# Substitutions in a minibinder against Cysteine-rich with EGF-like domain 1

The target is Cysteine-rich with EGF-like domain 1, from Paramuricea clavata.

Target sequence: MHLIFVFLVMLSTSLCAKEKCETCKDIVTKFKEGMERTSRHNFGGGNTDWEETRLGTWADSETRLIDIIEGLCSATECHSMVEEHEEDIENWWFKQKSNGVELETWLCIDTIQVCCPSGKFGRSCEECPGGAETPCSKHGKCKGNGTRTGTGECECDDGYTSKSCNECDEGFYQDKNNTSELNCLGKLK

Starting binder: MSEVVELFNSGSPEGRALLKEVKKMKGKEVRKAIREAKKTKDMKKRYQLKFAYQIVLIEERRLGLR

In silico complex, binder last:
Amino acid sequence: MHLIFVFLVMLSTSLCAKEKCETCKDIVTKFKEGMERTSRHNFGGGNTDWEETRLGTWADSETRLIDIIEGLCSATECHSMVEEHEEDIENWWFKQKSNGVELETWLCIDTIQVCCPSGKFGRSCEECPGGAETPCSKHGKCKGNGTRTGTGECECDDGYTSKSCNECDEGFYQDKNNTSELNCLGKLK
Amino acid sequence: MSEVVELFNSGSPEGRALLKEVKKMKGKEVRKAIREAKKTKDMKKRYQLKFAYQIVLIEERRLGLR
Repeated sequence: MHLIFVFLVMLSTSLCAKEKCETCKDIVTKFKEGMERTSRHNFGGGNTDWEETRLGTWADSETRLIDIIEGLCSATECHSMVEEHEEDIENWWFKQKSNGVELETWLCIDTIQVCCPSGKFGRSCEECPGGAETPCSKHGKCKGNGTRTGTGECECDDGYTSKSCNECDEGFYQDKNNTSELNCLGKLK
Repeated sequence: MSEVVELFNSGSPEGRALLKEVKKMKGKEVRKAIREAKKTKDMKKRYQLKFAYQIVLIEERRLGLR
């Protein structure tokens, strides 16, 4: 009974664990929703010129950041990641946001490194077949694109084949009117 | 709400004492105190801490400490 109980608890937590990249993206989404929610708020002392003069601008304030973070999480994974990385989120708020740096890129890709850039996949963020700028040569879907758990396998569009979807499948032929891009046409055309 | 503005605008002993206390605290400690005031529904204390924290942080930025 005791040994089975411990084993079941460990197995249950593993089966229910949310992928870290997904958790981080959810945090970014909820953070952006919190920014929208608080955009018309104020410091709460009567909304006077005194507050803006003494306390600074609400839009960039520590107080607004606190309000956003307090309402951010409902799940254990979210709470754990925010608690571990609150200082990284603060760095973004005060130092990166004004320079146009996107929160998802800063937090999830560059800083805590739980996601891959678009066009990359897997533990080492390898390029999708066809290159990171043109995953699957623009003629397929790179499986798990942007994640560290993805396989990078291309699912080619109809009429395309090869590991990078850069060849015409059996029964298709290249359109001679466009030599800058591969365009595979069906048998009758 | 006007009470929290008066606390810091009047130069009151209570306002000065709170600013001095917050200056000694780490940011995480101040944020924790603000969260606890929300949990206990002590809105007066919550606003006092939020205003004090914001004032201290602006001063620290002016001095290049943050």

All structures and binding changes described here are computational predictions, not experimental observations.

## 1. R46H and Q54F

Both substitutions sit on helix 4 of the starting design, our first baseline. R46 forms salt bridges with target D67 and E70, while Q54 lies against target F43 and L55 and hydrogen-bonds to L55, E62 and T63. Think of this pair as a large downgrade to predicted binding. No reliable complex emerges, plausibly because histidine lacks arginine's reach and phenylalanine cannot make those hydrogen bonds.

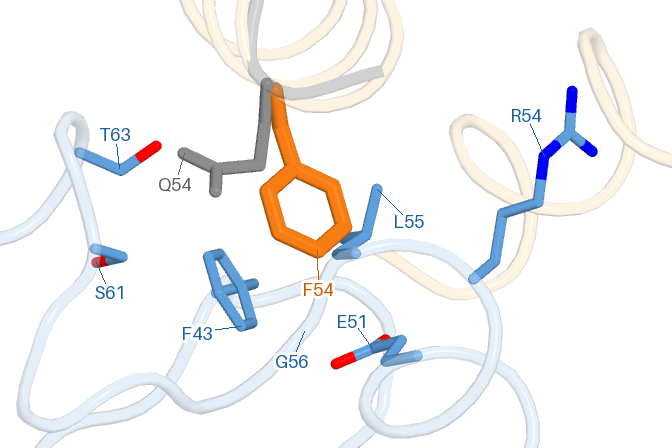
Q54F laid onto the baseline pose, with the old side chain gray, the new one orange and target residues, including F43, L55 and T63, blue. Here and below, any dashes link polar atoms that lie close in one sampled model; the description keeps to bonds found in a majority of the models.

## 2. R31Y

R31, on binder helix 3, rests against target I66 and E86 and pairs with the charges of E86 and E90. Consider R31Y, which is predicted to worsen binding. Tyrosine keeps the packing but loses the salt bridges, and contacts shift elsewhere. This acidic patch seems to prefer a positive charge.

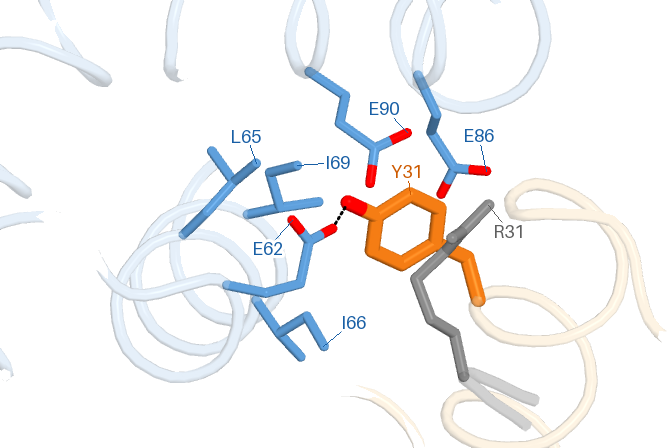
R31Y near target I66, E86 and E90.

## 3. V4A and F8M

On binder helix 1, V4 only grazes target G45, and F8 brushes target W50 and R54. The predicted effect of V4A with F8M on binding is strongly negative. The binder can no longer be placed reliably, which such faint contacts do not explain.

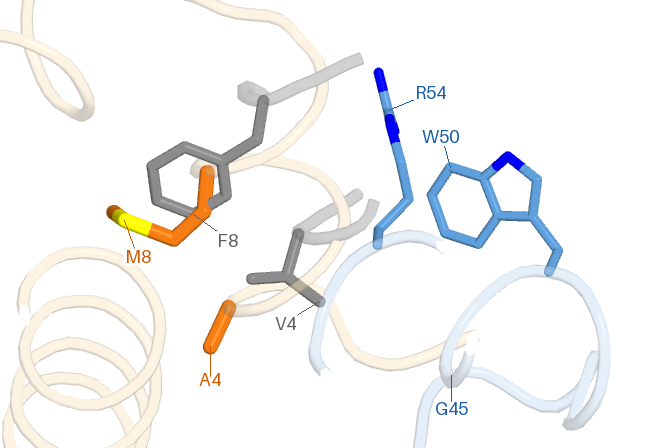
F8M and V4A with target G45, W50 and R54.

## 4. F8D and Y47F

This variant changes F8 again, along with Y47 on helix 4, which skims target F43. For binding to the target, the computed result is a large loss relative to the baseline. The docking is uncertain. A charge at position 8 may disturb the binder's own packing, though Y47F could contribute.

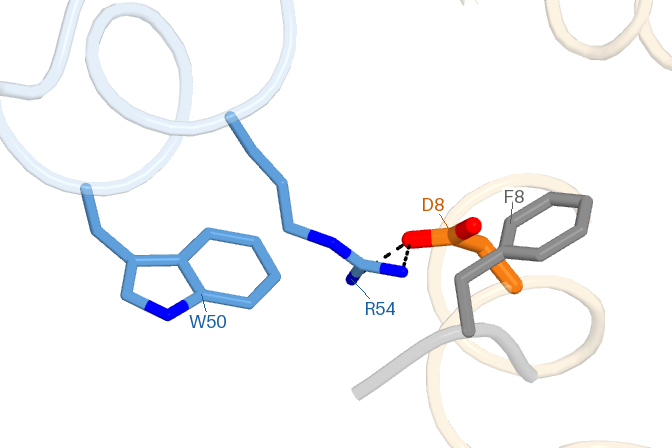
F8D beside target W50 and R54.

## 5. M1Q, F8D and I34W

Here F8D accompanies substitutions at M1, which lies over target G44 and G45, and at I34 on helix 3, which meets target I66. Think of the trio as a severe downgrade to modelled binding. No convincing arrangement appears. Tryptophan might crowd the target surface, but the substitutions cannot be separated.

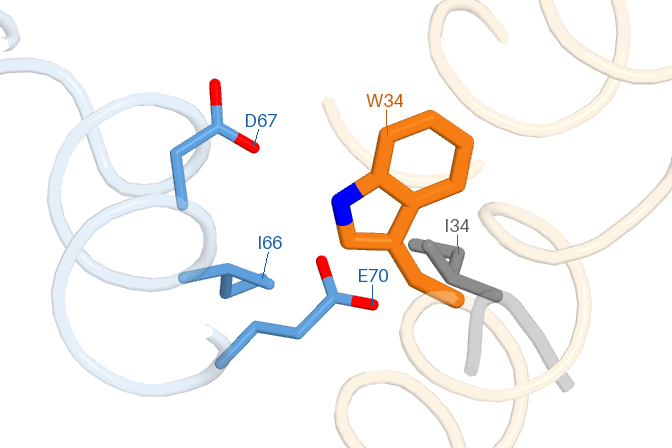
I34W near target I66, D67 and E70.

## 6. R46L and I55A

On helix 4, R46 pairs with target D67 and E70, and I55 leans on target R54 and L55. Consider R46L with I55A, which is expected to weaken binding greatly. The model finds no dependable complex, perhaps because charge pairing and hydrophobic surface are removed together.

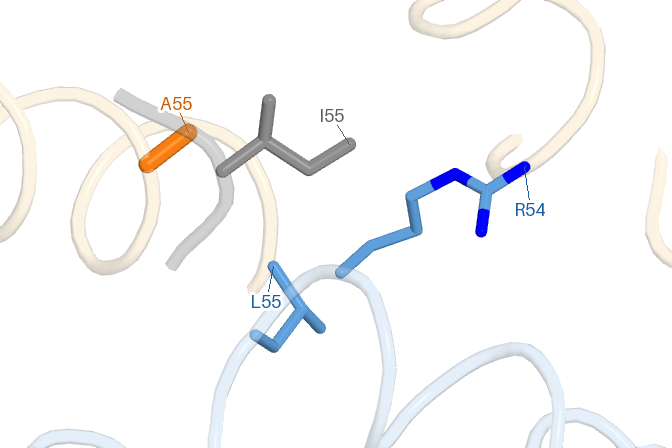
I55A with target R54 and L55.

## 7. I55N and R61W

Binder I55 contacts target R54 and L55, and R61, farther along helix 4, forms a salt bridge with target E62. The computed effect of I55N with R61W is sharply negative. The binding mode is unresolved. Either a polar group at a packing position or a bulky ring replacing a charge could be responsible.

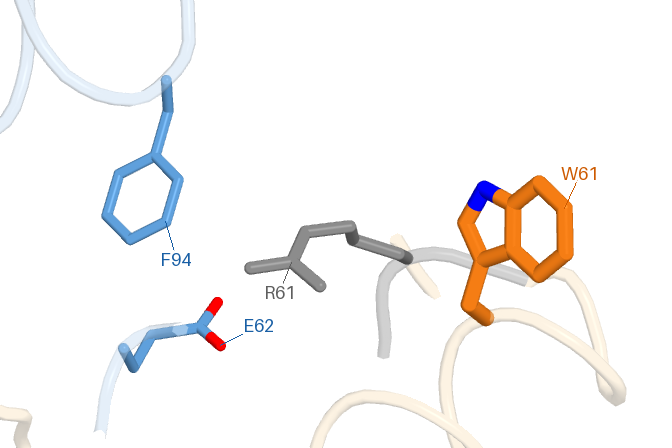
R61W laid onto the baseline pose near target E62 and F94.

## 8. F8W

F8, at the fringe of target W50 and R54, now changes alone. Predicted binding falls far below the baseline, with no trustworthy placement. Position 8 therefore matters in its own right. Since the methionine and aspartate variants also fare badly, I suspect phenylalanine's particular shape helps seat helix 1 within the binder.

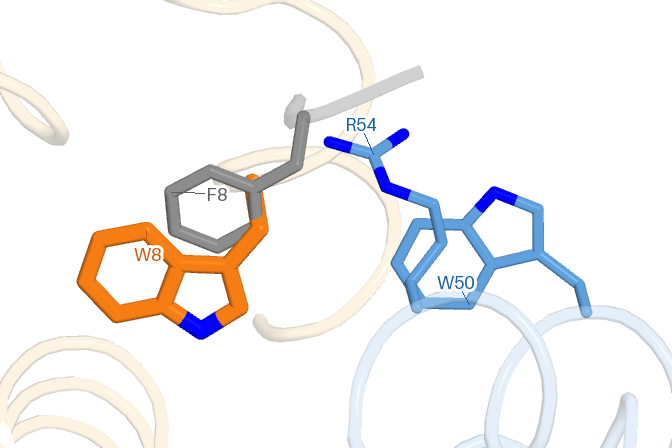
F8W beside target W50 and R54.

## 9. L57V

L57, on helix 4, sits against target E62. Think of L57V as an upgrade to predicted binding. Valine retains that contact, while binder Y53 also reaches E62 and binder R35 gains a salt bridge with target E86. The shorter side chain may let its neighbours settle closer. L57V enters the baseline.

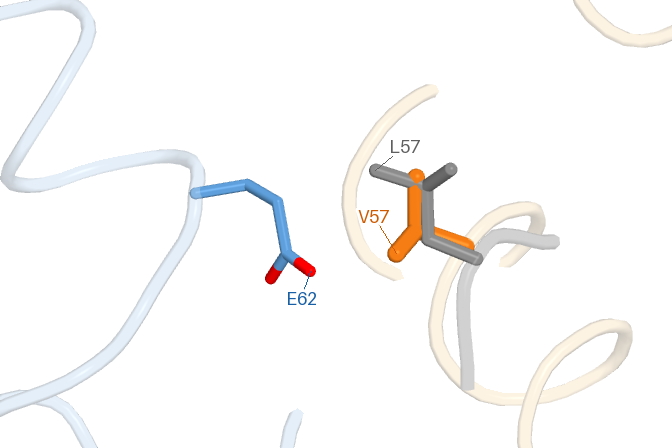
L57V with target E62.

## 10. S2D and I34L

Binder S2 hardly reaches target G45, while I34 packs against target I66. Consider S2D with I34L, which greatly worsens modelled binding. Leucine still meets I66, but D2 lands near target E51, and the bridge from binder R35 to target E86 disappears. Repulsion between D2 and E51 is a plausible cause, although leucine's different shape may also count.

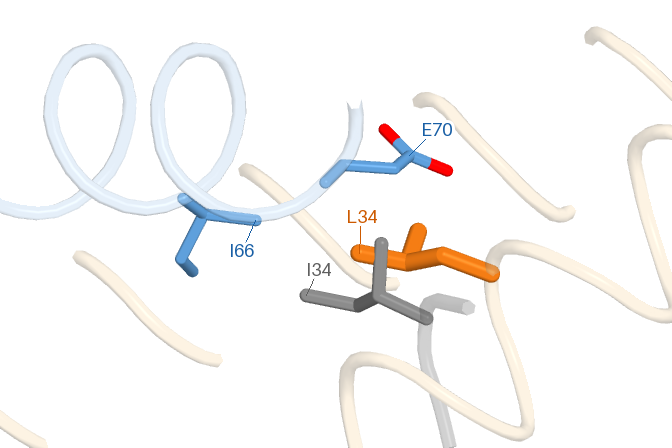
I34L near target I66 and E70.

## 11. L19W, R35K and Q54V

L19, on helix 2, grazes target R54. R35 pairs with target E86, and Q54 hydrogen-bonds to target L55, E62 and T63. The expected effect of these substitutions on binding is strongly negative. No credible complex results. Valine cannot supply glutamine's side-chain hydrogen bonds, making it a suspect, though it is not tested alone.

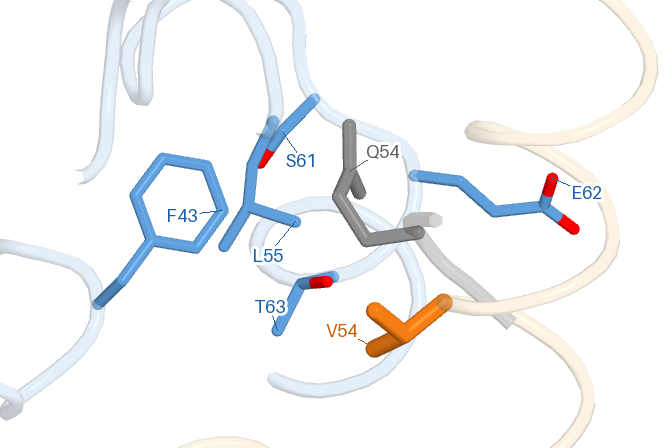
Q54V among target F43, L55, E62 and T63.

## 12. Y53L and Q54N

On helix 4, Y53 lies against target E62 and I66, while Q54 touches target F43 and bonds to L55, E62 and T63. For binding, the predicted result is a gain over the baseline.

L53 keeps tyrosine's packing partners. N54 preserves the backbone hydrogen bonds and the bond to the T63 side chain, giving up F43 and the bond to the E62 side chain. Binder R31 gains a salt bridge with E62. Smaller residues with similar packing and bonding abilities may fit better here, though neither earns the credit alone. Both join the baseline.

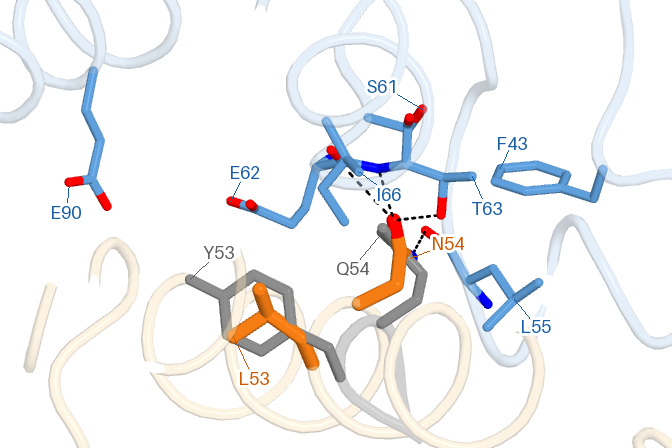
Q54N and Y53L with target L55, E62, T63 and I66.

## 13. N54Q and I58Q

Binder N54 bonds to the target backbone at L55, E62 and T63, and I58, a turn along, covers target L55 and G56. Think of N54Q with I58Q as a downgrade to computed binding. Q54 regains target F43 but keeps only L55 as a backbone partner, while Q58 lies along target R54, L55 and G56. The lost backbone bonds may outweigh the added packing.

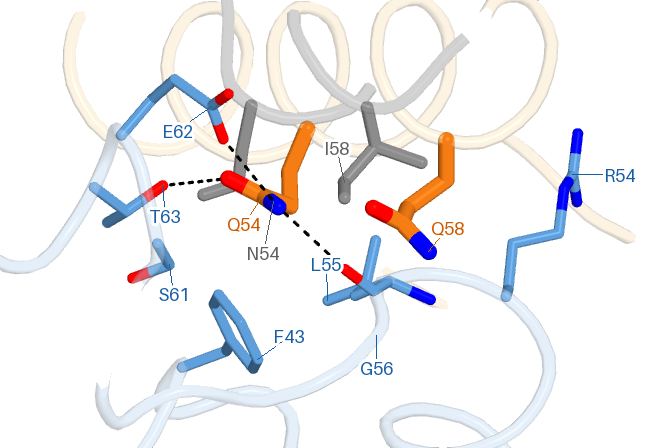
N54Q and I58Q near target R54, L55, G56, E62 and T63.

## 14. N9D and I58N

N9, on helix 1, packs against and hydrogen-bonds to target W50, while I58 contacts target L55 and G56. Consider N9D with I58N, which leaves predicted binding about the same. N58 bonds to the backbone of target R54, but D9 has no stable partner and binder V5 loses W50. Gain and loss may cancel, and the baseline stays.

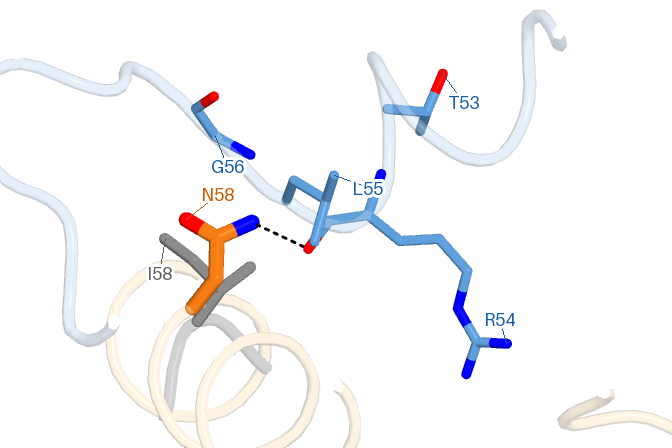
I58N with target T53, R54, L55 and G56.

## 15. N9D, A33L and I58N

The same substitutions at N9 and I58 now come with one at A33, a helix 3 residue without persistent target contact. The effect on modelled binding is positive.

D9 now holds target W50 and forms a salt bridge with target R54. N58 bonds to the backbone of target T53 and R54, and binder M1 and V4 gain contact with W50. Only A33L distinguishes this from the previous variant, yet leucine makes no lasting target contact either. Its effect is presumably indirect, perhaps through packing between the binder's helices. All three enter the baseline.

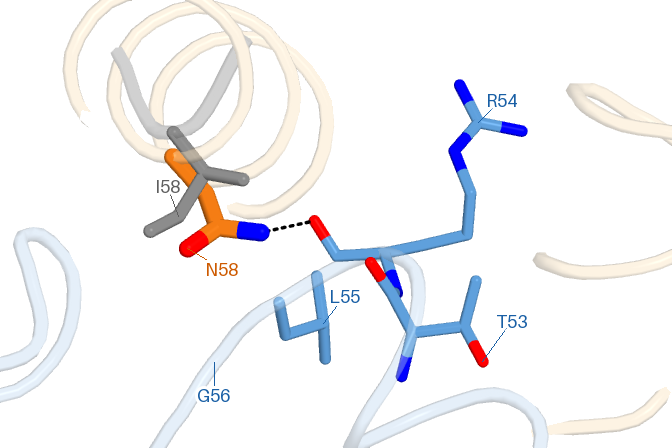
I58N in this variant, beside target T53, R54, L55 and G56.

## 16. M1Q, L19A and R35I

Binder M1 now nestles among target F43, G45, W50 and E51. L19 brushes target R54, and R35 pairs with target E86. The computed binding result is a large loss relative to the baseline. With no reliable complex to inspect, lost hydrophobic contact, a lost salt bridge and a loosened fold all remain possible.

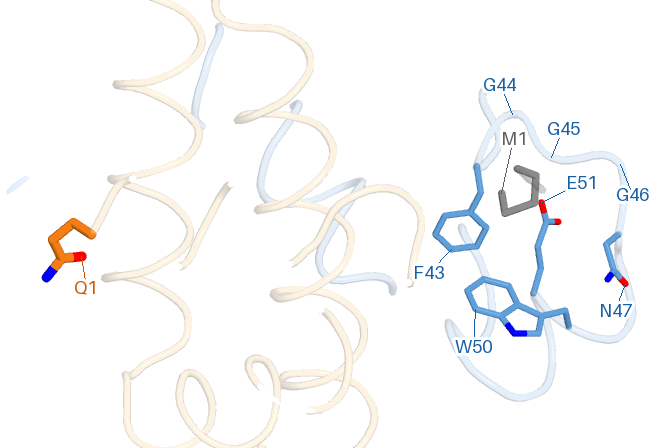
M1Q laid onto the baseline pose near target F43, G45, W50 and E51.

## The resulting design and what the target favors

The best design is variant 15, carrying N9D, A33L, Y53L, Q54N, L57V and I58N. It is predicted to bind far better than the start, with a confidently modelled interface.

Final binder: MSEVVELFDSGSPEGRALLKEVKKMKGKEVRKLIREAKKTKDMKKRYQLKFALNIVVNEERRLGLR

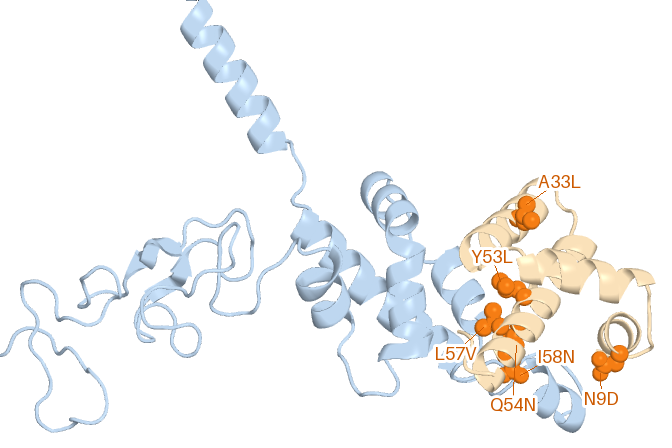
The final complex, with the target pale blue, the binder pale orange and side chains that differ from the start as orange spheres.

The predictions favor compact side chains on binder helix 4: leucine at 53 and valine at 57 against target E62, and asparagines at 54 and 58 bonding to the target backbone. Hydrophobic F51 and I55 sit alongside, covering target W50, R54 and L55.

They also favor positive charge facing the target's acidic helices, especially binder R31 against E62, E86 and E90, supported by binder K28, R35, R46 and K50. Around target W50, the preferred arrangement has hydrophobic binder residues at 1, 4 and 5, plus D9, although N9D and I58N yield a gain only when A33L accompanies them.

The predictions argue most directly against replacing binder F8 or putting tyrosine in place of R31. More tentatively, since these changes come in combinations, they disfavor hydrophobic residues at binder position 54, small or polar ones at 55, losing the charge at 46, and an acid near target E51.